Substitutions in a nanobody modelled against a core-binding domain protein

The target was a core-binding (CB) domain-containing protein from the Microgenomates group.

Target sequence: MPDTQSDSVKKDFIKYLDSLGLSPRSHKNYRSDLGYFLSWTILRIRSFGAYVESLTEVVPFLNKDLGREFKNYMTENSVPSKTINRRLSTLRHLSKFLTQSHVVDKDFAGGIENISSNYNKRPGINPVFNDFRSFLESEKVSPNTIKNYLSDIRHFLAWLENDNKQTGNLTN

Starting nanobody (VHH), numbered sequentially along the chain: QLQLVESGGGLVQAGGSLRLSCTASGSSSIMGWFRQGPGKEREFVAVINLEVSSTYYVDSVKGRFTISRDNAKNTLYLQMNSLKSEDTAVYYCAALQGLSSGYDYWGKGTRVTVSS

Structure prediction before any mutation:
């Protein structure tokens, strides 16, 4: 990690959270959620060759699509809905802070909606994708290559599910 | 499909300046420049995010290069000042559709040669 002076935005966000009058447990959760989000975001940015290390350096990569991608990533990794929604709340606080502090011009996360508690109703596909994604990440495969492999597998699994539905209908 | 066309490359003496342009057939909130020097892998140079009005540069070009965009012309620019021989490369324009998608659309590149 670079020295702490290069992450003044993170320090100011922690002060912002302190000003909200939150319980000690909520403070701990928001700091943990920020860490999770930053780790995820930094790895994505570094896959493009931009070697960022701090929230200050992450700011130029924040947009509304990032929030949706973060949500999708957690869904694909079977994170519990309550945890996803708590982490999205932290992201919305971060975006509001950055906008109010004039670090960014627009609130990039204000429109990101929580997920329902029922999002895990398709468990058979998610575990296969998560295992394969995890393997590719451990082999240092680029994110674009991972995306292409998962798209191919998604098409294959969709074809199998459609064939299974046709077979089930015929035995009806 | 987004198409990107770079221009403005050429031969320039060290210490000189060039401005690269990239005309896009569509839009993306995040666009950037990459470069590939002789015998090297493609590397990141700069990004501009129009949604949050922010930029980021690799350390080797900070203070010398400026990324900007003319939204009316749908054109991305890279102003390169105080050029060094190490800046010799093919420069590529890229548009990011989503962060996890990576840079999905690339131009064919424009060559910059900096003579000492």
């Amino acid at each position: 990690m670079p020295d702490t002076q290069s992450d003044s935005v993170k320090k100011d966000f922690i002060k912002y959270l302190d000003s909200l009058g939150l319980s000690p447990r909520s403070h701990k959760n928001y700091r943990s959620d920020l860490g999770y989000f930053l780790s995820w975001t930094i790895l994505r940015i570094r896959s493009f060759g931009a070697y960022v290390e701090s929230l200050t350096e992450v700011v130029p990569f924040l947009n509304k699509d990032l929030g949706r991608e973060f949500k999708n990533y957690m869904t694909e990794n079977s994170v519990p809905s309550k945890t996803i929604n708590r982490r999205l709340s932290t992201l919305r606080h971060l975006s509001k802070f950055l906008t109010q502090s004039h670090v960014v011009d627009k609130d990039f996360a204000g429109g990101i909606e929580n997920i329902s508690s029922n999002y895990n109703k398709r468990p058979g596909i998610n575990p296969v994708f998560n295992d394969f994604r995890s393997f590719l990440e451990s082999e240092k495969v680029s994110p674009n290559t991972i995306k292409n492999y998962l798209s191919d597998i998604r098409h294959f699994l969709a074809w199998l599910e459609n064939d299974n539905k046709q077979t089930g209908n015929l035995t009806n | 499909q987004l198409q990107l066309v770079e221009s403005g490359g050429g031969l320039v003496q060290a210490g000189g300046s060039l401005r690269l342009s990239c005309t896009a057939s569509g839009s993306s909130s995040i666009m950037g420049w990459f470069r590939q020097g002789p015998g090297k892998e493609r590397e990141f140079v700069a990004v501009i995010n129009l949604e949050v009005s922010s930029t980021y540069y690799v350390d080797s070009v900070k203070g010398r290069f400026t990324i900007s965009r003319d939204n009316a012309k749908n054109t991305l620019y890279l102003q390169m000042n105080s050029l060094k021989s190490e800046d010799t490369a093919v420069y590529y324009c890229a548009a990011l559709q989503g962060l996890s998608s990576g840079y999905d659309y690339w131009g064919k590149g424009t060559r910059v040669t900096v003579s000492s």

All structures and effects on binding are a prediction model's best estimates, and none was measured.

The first candidate carried Glu51Asp + Val52Leu. In the starting binder, Glu51 lay against target Asn63 and Lys64 and hydrogen-bonded to the Lys64 backbone, while Val52 touched target Val104. The pair was predicted to be advantageous, and this design became the template. Asp51 formed a salt bridge with target Lys106, and Leu52 reached target Leu62, Val104 and Lys106. Either the charge pairing or the larger nonpolar surface could have supplied the gain.

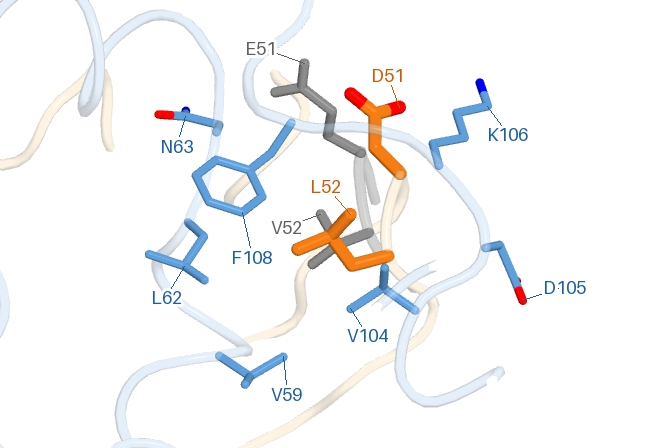
Glu51Asp + Val52Leu near target Leu62, Val104 and Lys106, with old side chains gray, new ones orange and target residues blue. Only one of the repeated predictions is pictured each time, with dashes for its possible hydrogen bonds; some don't hold up in repeat predictions, and the text doesn't count them.

Gly98Arg replaced a glycine that only grazed target Asn63 and Glu69. It was expected to help and was carried forward. Arg98 rested against target Glu69, and binder Ser100 gained a hydrogen bond to the same glutamate. The added contact apparently outweighed any repulsion from nearby target Arg68.

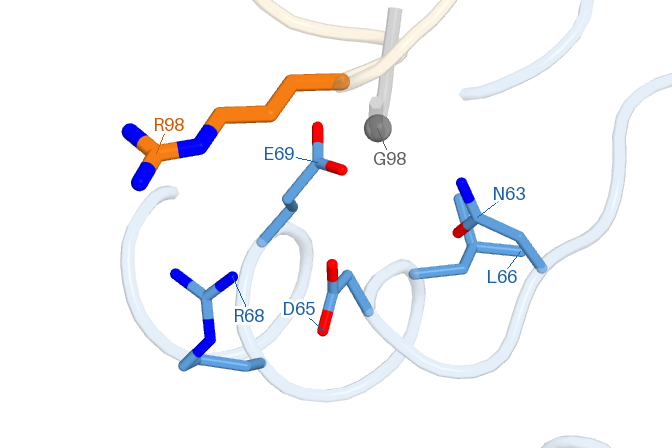
Gly98Arg beside target Asn63, Arg68 and Glu69.

Leu52His exchanged the leucine lying against target Leu62, Val104 and Lys106. It was predicted to be severely damaging, and the template was retained. His52 touched target Val59, Val104 and Lys106 and hydrogen-bonded to the backbones of Leu62 and Asp105. Elsewhere, binder Ser29 gained a hydrogen bond, but Gln97, Leu99 and Ser100 lost contacts with target Asn63, Thr41 and Glu69, respectively. Loosening of that binder loop may have cost more than the new bonds returned.

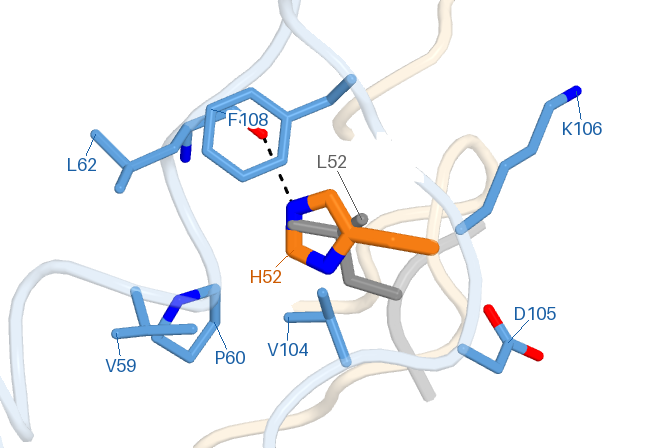
Leu52His among target Val59, Leu62, Val104 and Asp105.

The next candidate combined Ile30Leu + Leu52His, altering the same leucine along with an isoleucine that touched target Phe61 and Asn63. It was expected to be a weaker binder than the template. Leu30 kept both partners, while His52 met target Val59, Pro60, Val104 and Asp105 and bonded to the Leu62 backbone. Binder Gln97 and Leu99 again lost contacts, but Ser100 kept its bond, perhaps explaining why the penalty was smaller than with histidine alone.

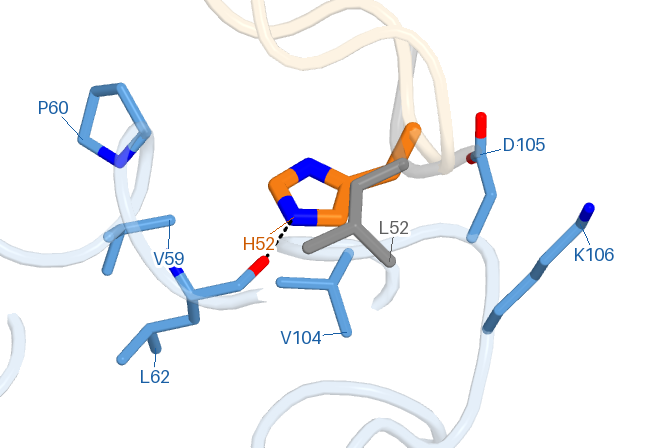
Leu52His near target Val59, Pro60 and Val104.

In Val47Leu + Ser54Ile, the original valine contacted target Phe61 and the serine target Pro60. Together the substitutions were predicted to destabilize the complex. Both new side chains met Pro60, and Leu47 still touched Phe61. Binder Asp51 gained contacts, but Asn49, Ser53 and Tyr56 lost theirs with target Pro60, Asp105 and Glu57, respectively. Extra bulk around the proline probably displaced neighboring residues.

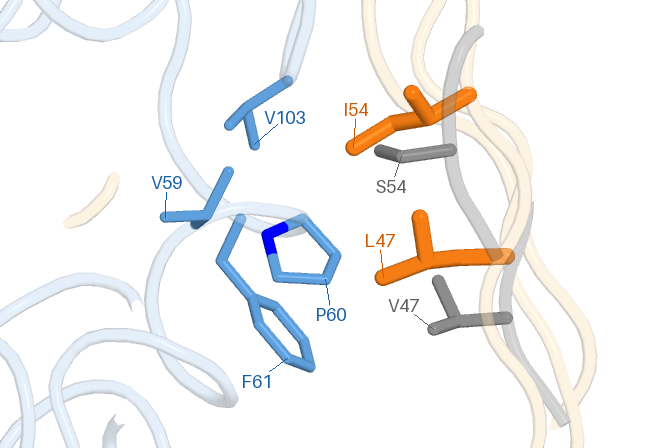
Val47Leu + Ser54Ile beside target Pro60 and Phe61.

Val47Thr + Leu52Arg changed the valine on target Phe61 and the leucine on target Leu62, Val104 and Lys106. This combination was expected to hurt greatly. No reliable binding arrangement emerged, so new contacts could not be assigned. Both substitutions put polar groups at largely nonpolar sites, and the arginine may also have been repelled by Lys106.

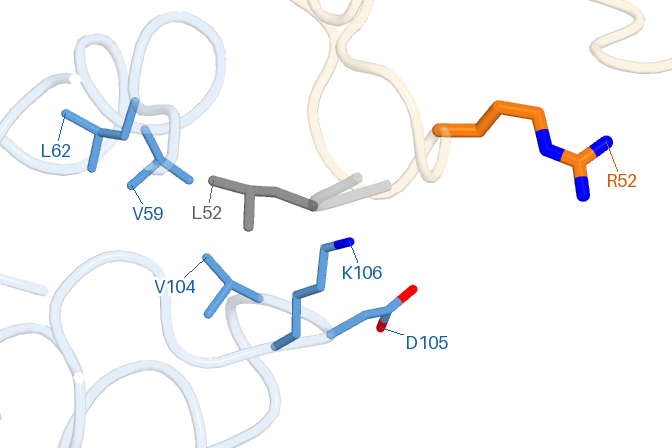
Leu52Arg laid onto the template's pose, near target Leu62, Val104 and Lys106.

Ile30Phe + Tyr56His replaced two neighbors of target Phe61: Ile30, which also touched target Asn63, and Tyr56, which also touched target Val52, Glu57 and Pro60. A much weaker binder was expected, and the nanobody could not be placed with confidence. Crowding by phenylalanine and loss of the broad tyrosine ring were both plausible causes.

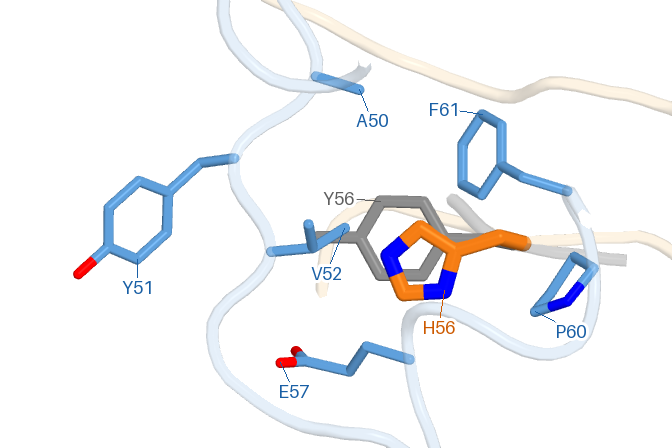
Tyr56His with target Val52, Glu57, Pro60 and Phe61.

Leu52Arg + Ser53Tyr altered the leucine beside target Val104 and Lys106 and a serine hydrogen-bonded to target Asp105. The pair was predicted to destabilize the complex sharply, and the binding geometry was again uncertain. Arg52 was suspect because both candidates containing it fared so poorly, although it was never tested alone.

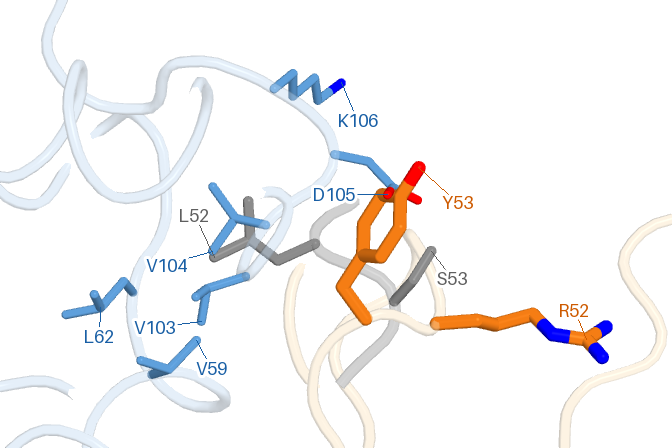
Leu52Arg + Ser53Tyr superimposed on the template's pose, near target Val104, Asp105 and Lys106.

Leu52His + Tyr103Phe changed the leucine on target Leu62, Val104 and Lys106 and a tyrosine resting on target Phe48. The combination was predicted to stabilize the complex, and both substitutions entered the template. His52 touched target Val59 and Val104, and Phe103 stayed on Phe48. Binder Tyr56 gained target Ala50 and binder Leu99 gained target Ile45, while some contacts with target Pro60, Phe61 and Asp105 disappeared. Since Leu52His alone had been predicted to damage the same template, Tyr103Phe made the difference in this pairing. Removing the hydroxyl may have let the binder settle better against the nonpolar helix face, though the contacts did not fully explain the reversal.

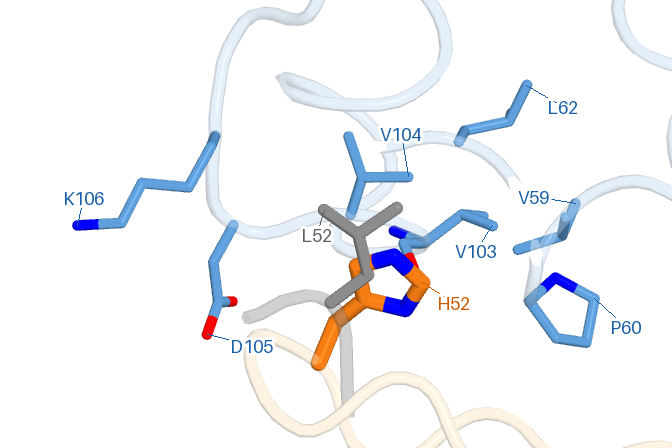
Leu52His beside target Val59, Val104 and Lys106.

His52Asp + Leu99Gln replaced the histidine on target Val59 and Val104 and a leucine nestled among target Thr41, Arg44, Ile45, Phe48 and Leu66, its backbone bonded to Glu69. The change was predicted to be highly damaging. Asp52 lay against target Val104 and the similarly charged Asp105. Gln99 hydrogen-bonded to target Asn63 but kept only Leu66 of the leucine's partners. Emptying that hydrophobic pocket was a likely cause, although the aspartate may have contributed.

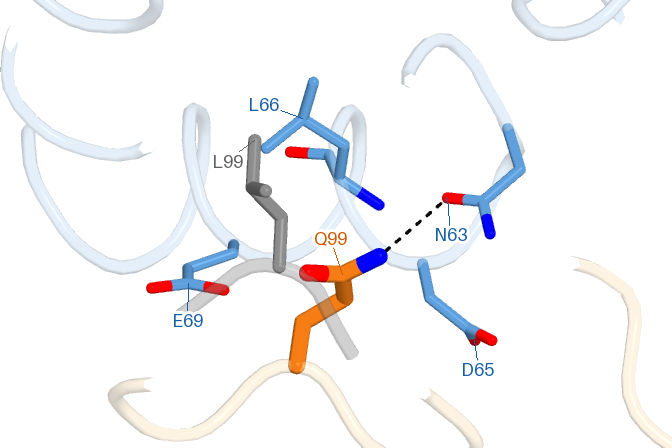
Leu99Gln near target Asn63, Leu66 and Glu69, with the template laid onto the new pose.

In Ser29Gly + Asn49Gln, the serine had only brushed target Asn63, whereas the asparagine touched target Pro60 and hydrogen-bonded to the backbones of Pro60 and Leu62. These substitutions were expected to hurt. Gly29 made no consistent contact, and Gln49 kept the asparagine's interactions except for the bond to Pro60. The longer amide probably matched the backbone less well, and glycine may have made its own loop more flexible.

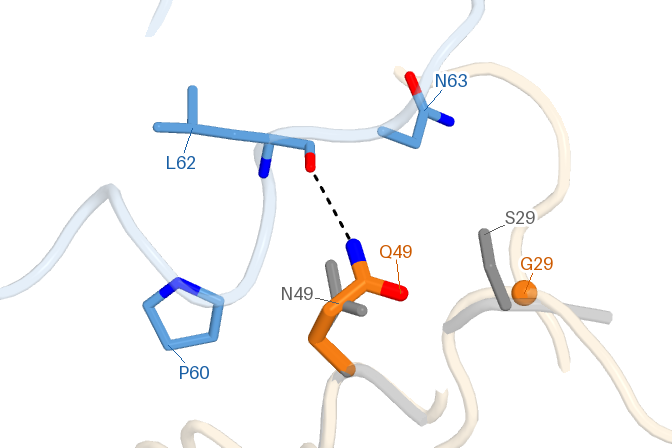
Ser29Gly + Asn49Gln near target Pro60, Leu62 and Asn63, with the template laid onto the new pose.

His52Ile + Tyr56Glu exchanged the histidine on target Val59 and Val104 and the tyrosine that by now touched target Ala50, Val52 and Glu57 and bonded to the Tyr51 backbone. This candidate was expected to be a far weaker binder. Ile52 reached only Val104, and Glu56 sat against target Pro60 and Glu57. Binder Phe44 and Asp51 also lost contacts. Repulsion between the glutamates and loss of the aromatic ring offered a reasonable explanation, but the isoleucine's share was unknown.

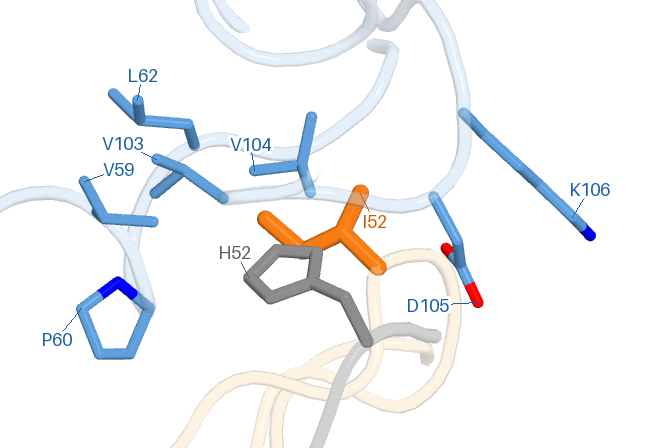
His52Ile with target Val59, Val104 and Lys106.

Thr55Val + Arg98Asn involved a threonine in marginal contact with target Pro60 and the arginine on target Glu69. The pair was predicted to be tolerated, with no clear gain, so the template stood. Val55 remained peripheral and Asn98 still touched Glu69, suggesting that contact mattered more than positive charge at binder position 98.

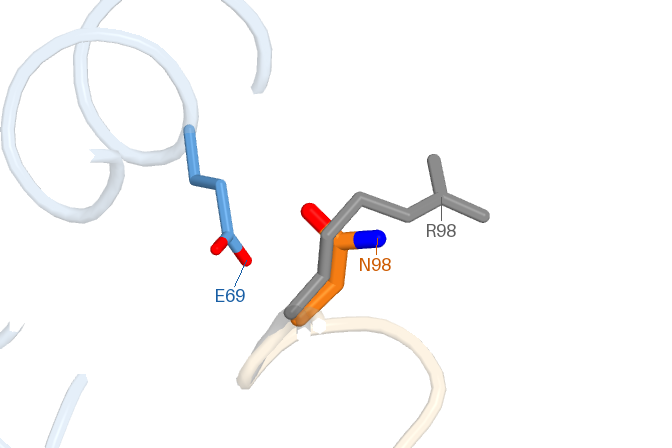
Arg98Asn beside target Glu69.

Gly102Ala + Phe103Asp altered a glycine with no persistent target contact and the phenylalanine on target Phe48. The result was predicted to be damaging. Neither new residue engaged the target steadily, and binder Gln97, Leu99 and Ser100 lost contacts, although others formed with target Phe61 and Asn63. A small charged side chain was presumably a poor replacement for ring-to-ring packing.

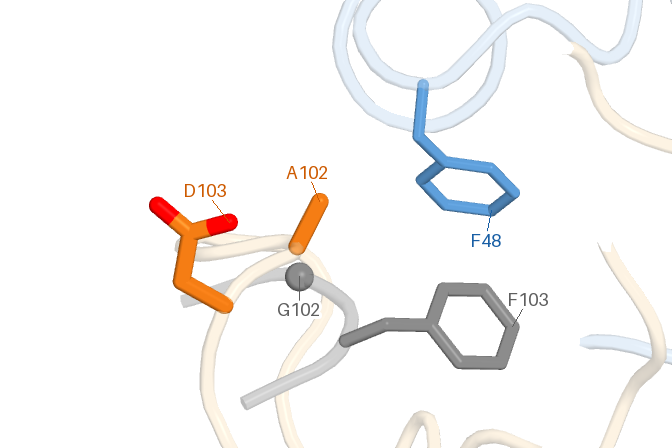
Gly102Ala + Phe103Asp near target Phe48, with the template laid onto the new pose.

Asn49Leu + Ser54Tyr replaced two residues touching target Pro60, of which the asparagine also bonded to the Pro60 and Leu62 backbone. The pair was predicted to destabilize the complex severely, and no dependable arrangement was found. A leucine side chain cannot form those hydrogen bonds, and tyrosine may have been too large for the space beside the proline.

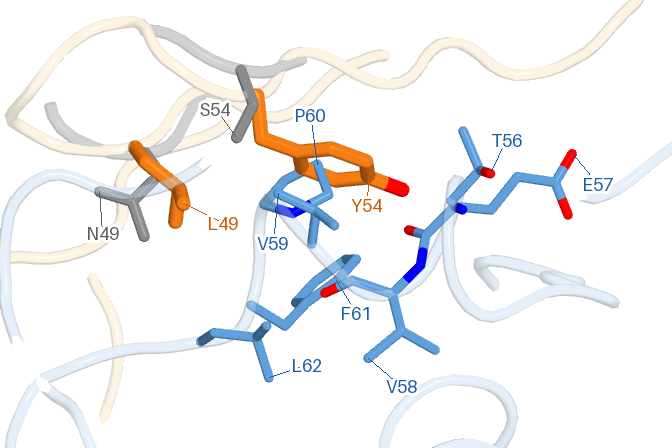
Asn49Leu + Ser54Tyr laid onto the template's pose, near target Pro60, Phe61 and Leu62.

The best design carried Glu51Asp + Val52His + Gly98Arg + Tyr103Phe. It was expected to be a much stronger binder than the starting nanobody, and its interface was modelled with confidence.

Final sequence: QLQLVESGGGLVQAGGSLRLSCTASGSSSIMGWFRQGPGKEREFVAVINLDHSSTYYVDSVKGRFTISRDNAKNTLYLQMNSLKSEDTAVYYCAALQRLSSGFDYWGKGTRVTVSS

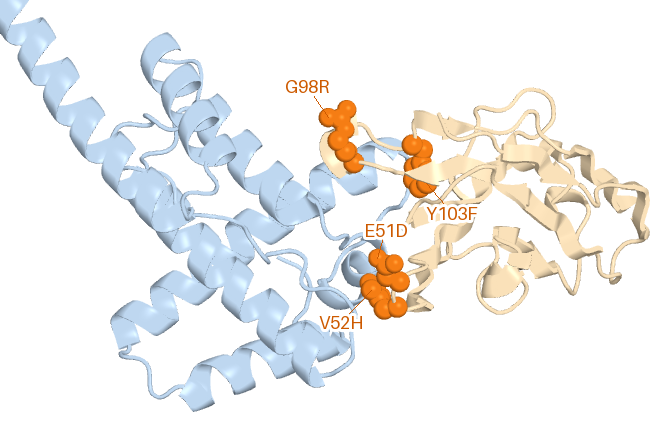
The final complex, with the target pale blue, the binder pale orange and side chains that differ from the start as orange spheres.

Overall, the predictions favored a binder that covered target Phe48 and its surroundings with nonpolar side chains: Leu99 in the pocket between the helices, supported by Phe44, Leu96 and Phe103. Along target Pro60 to Leu62, they favored the short amide of binder Asn49 for backbone hydrogen bonds, aliphatic Ile30 and Val47, and a small Ser54, with aromatic Tyr56 alongside. At the edges, binder Asp51 suited target Lys106, and either arginine or asparagine at position 98 suited target Glu69, while Gln97 and Ser100 supplied hydrogen bonds. Binder position 52 accommodated leucine, or histidine when accompanied by Phe103. The features to avoid, all inferred from paired substitutions, were charge at binder positions 52, 56 and 103, a polar residue at 99, replacement of Asn49, and added bulk around target Pro60 and Phe61.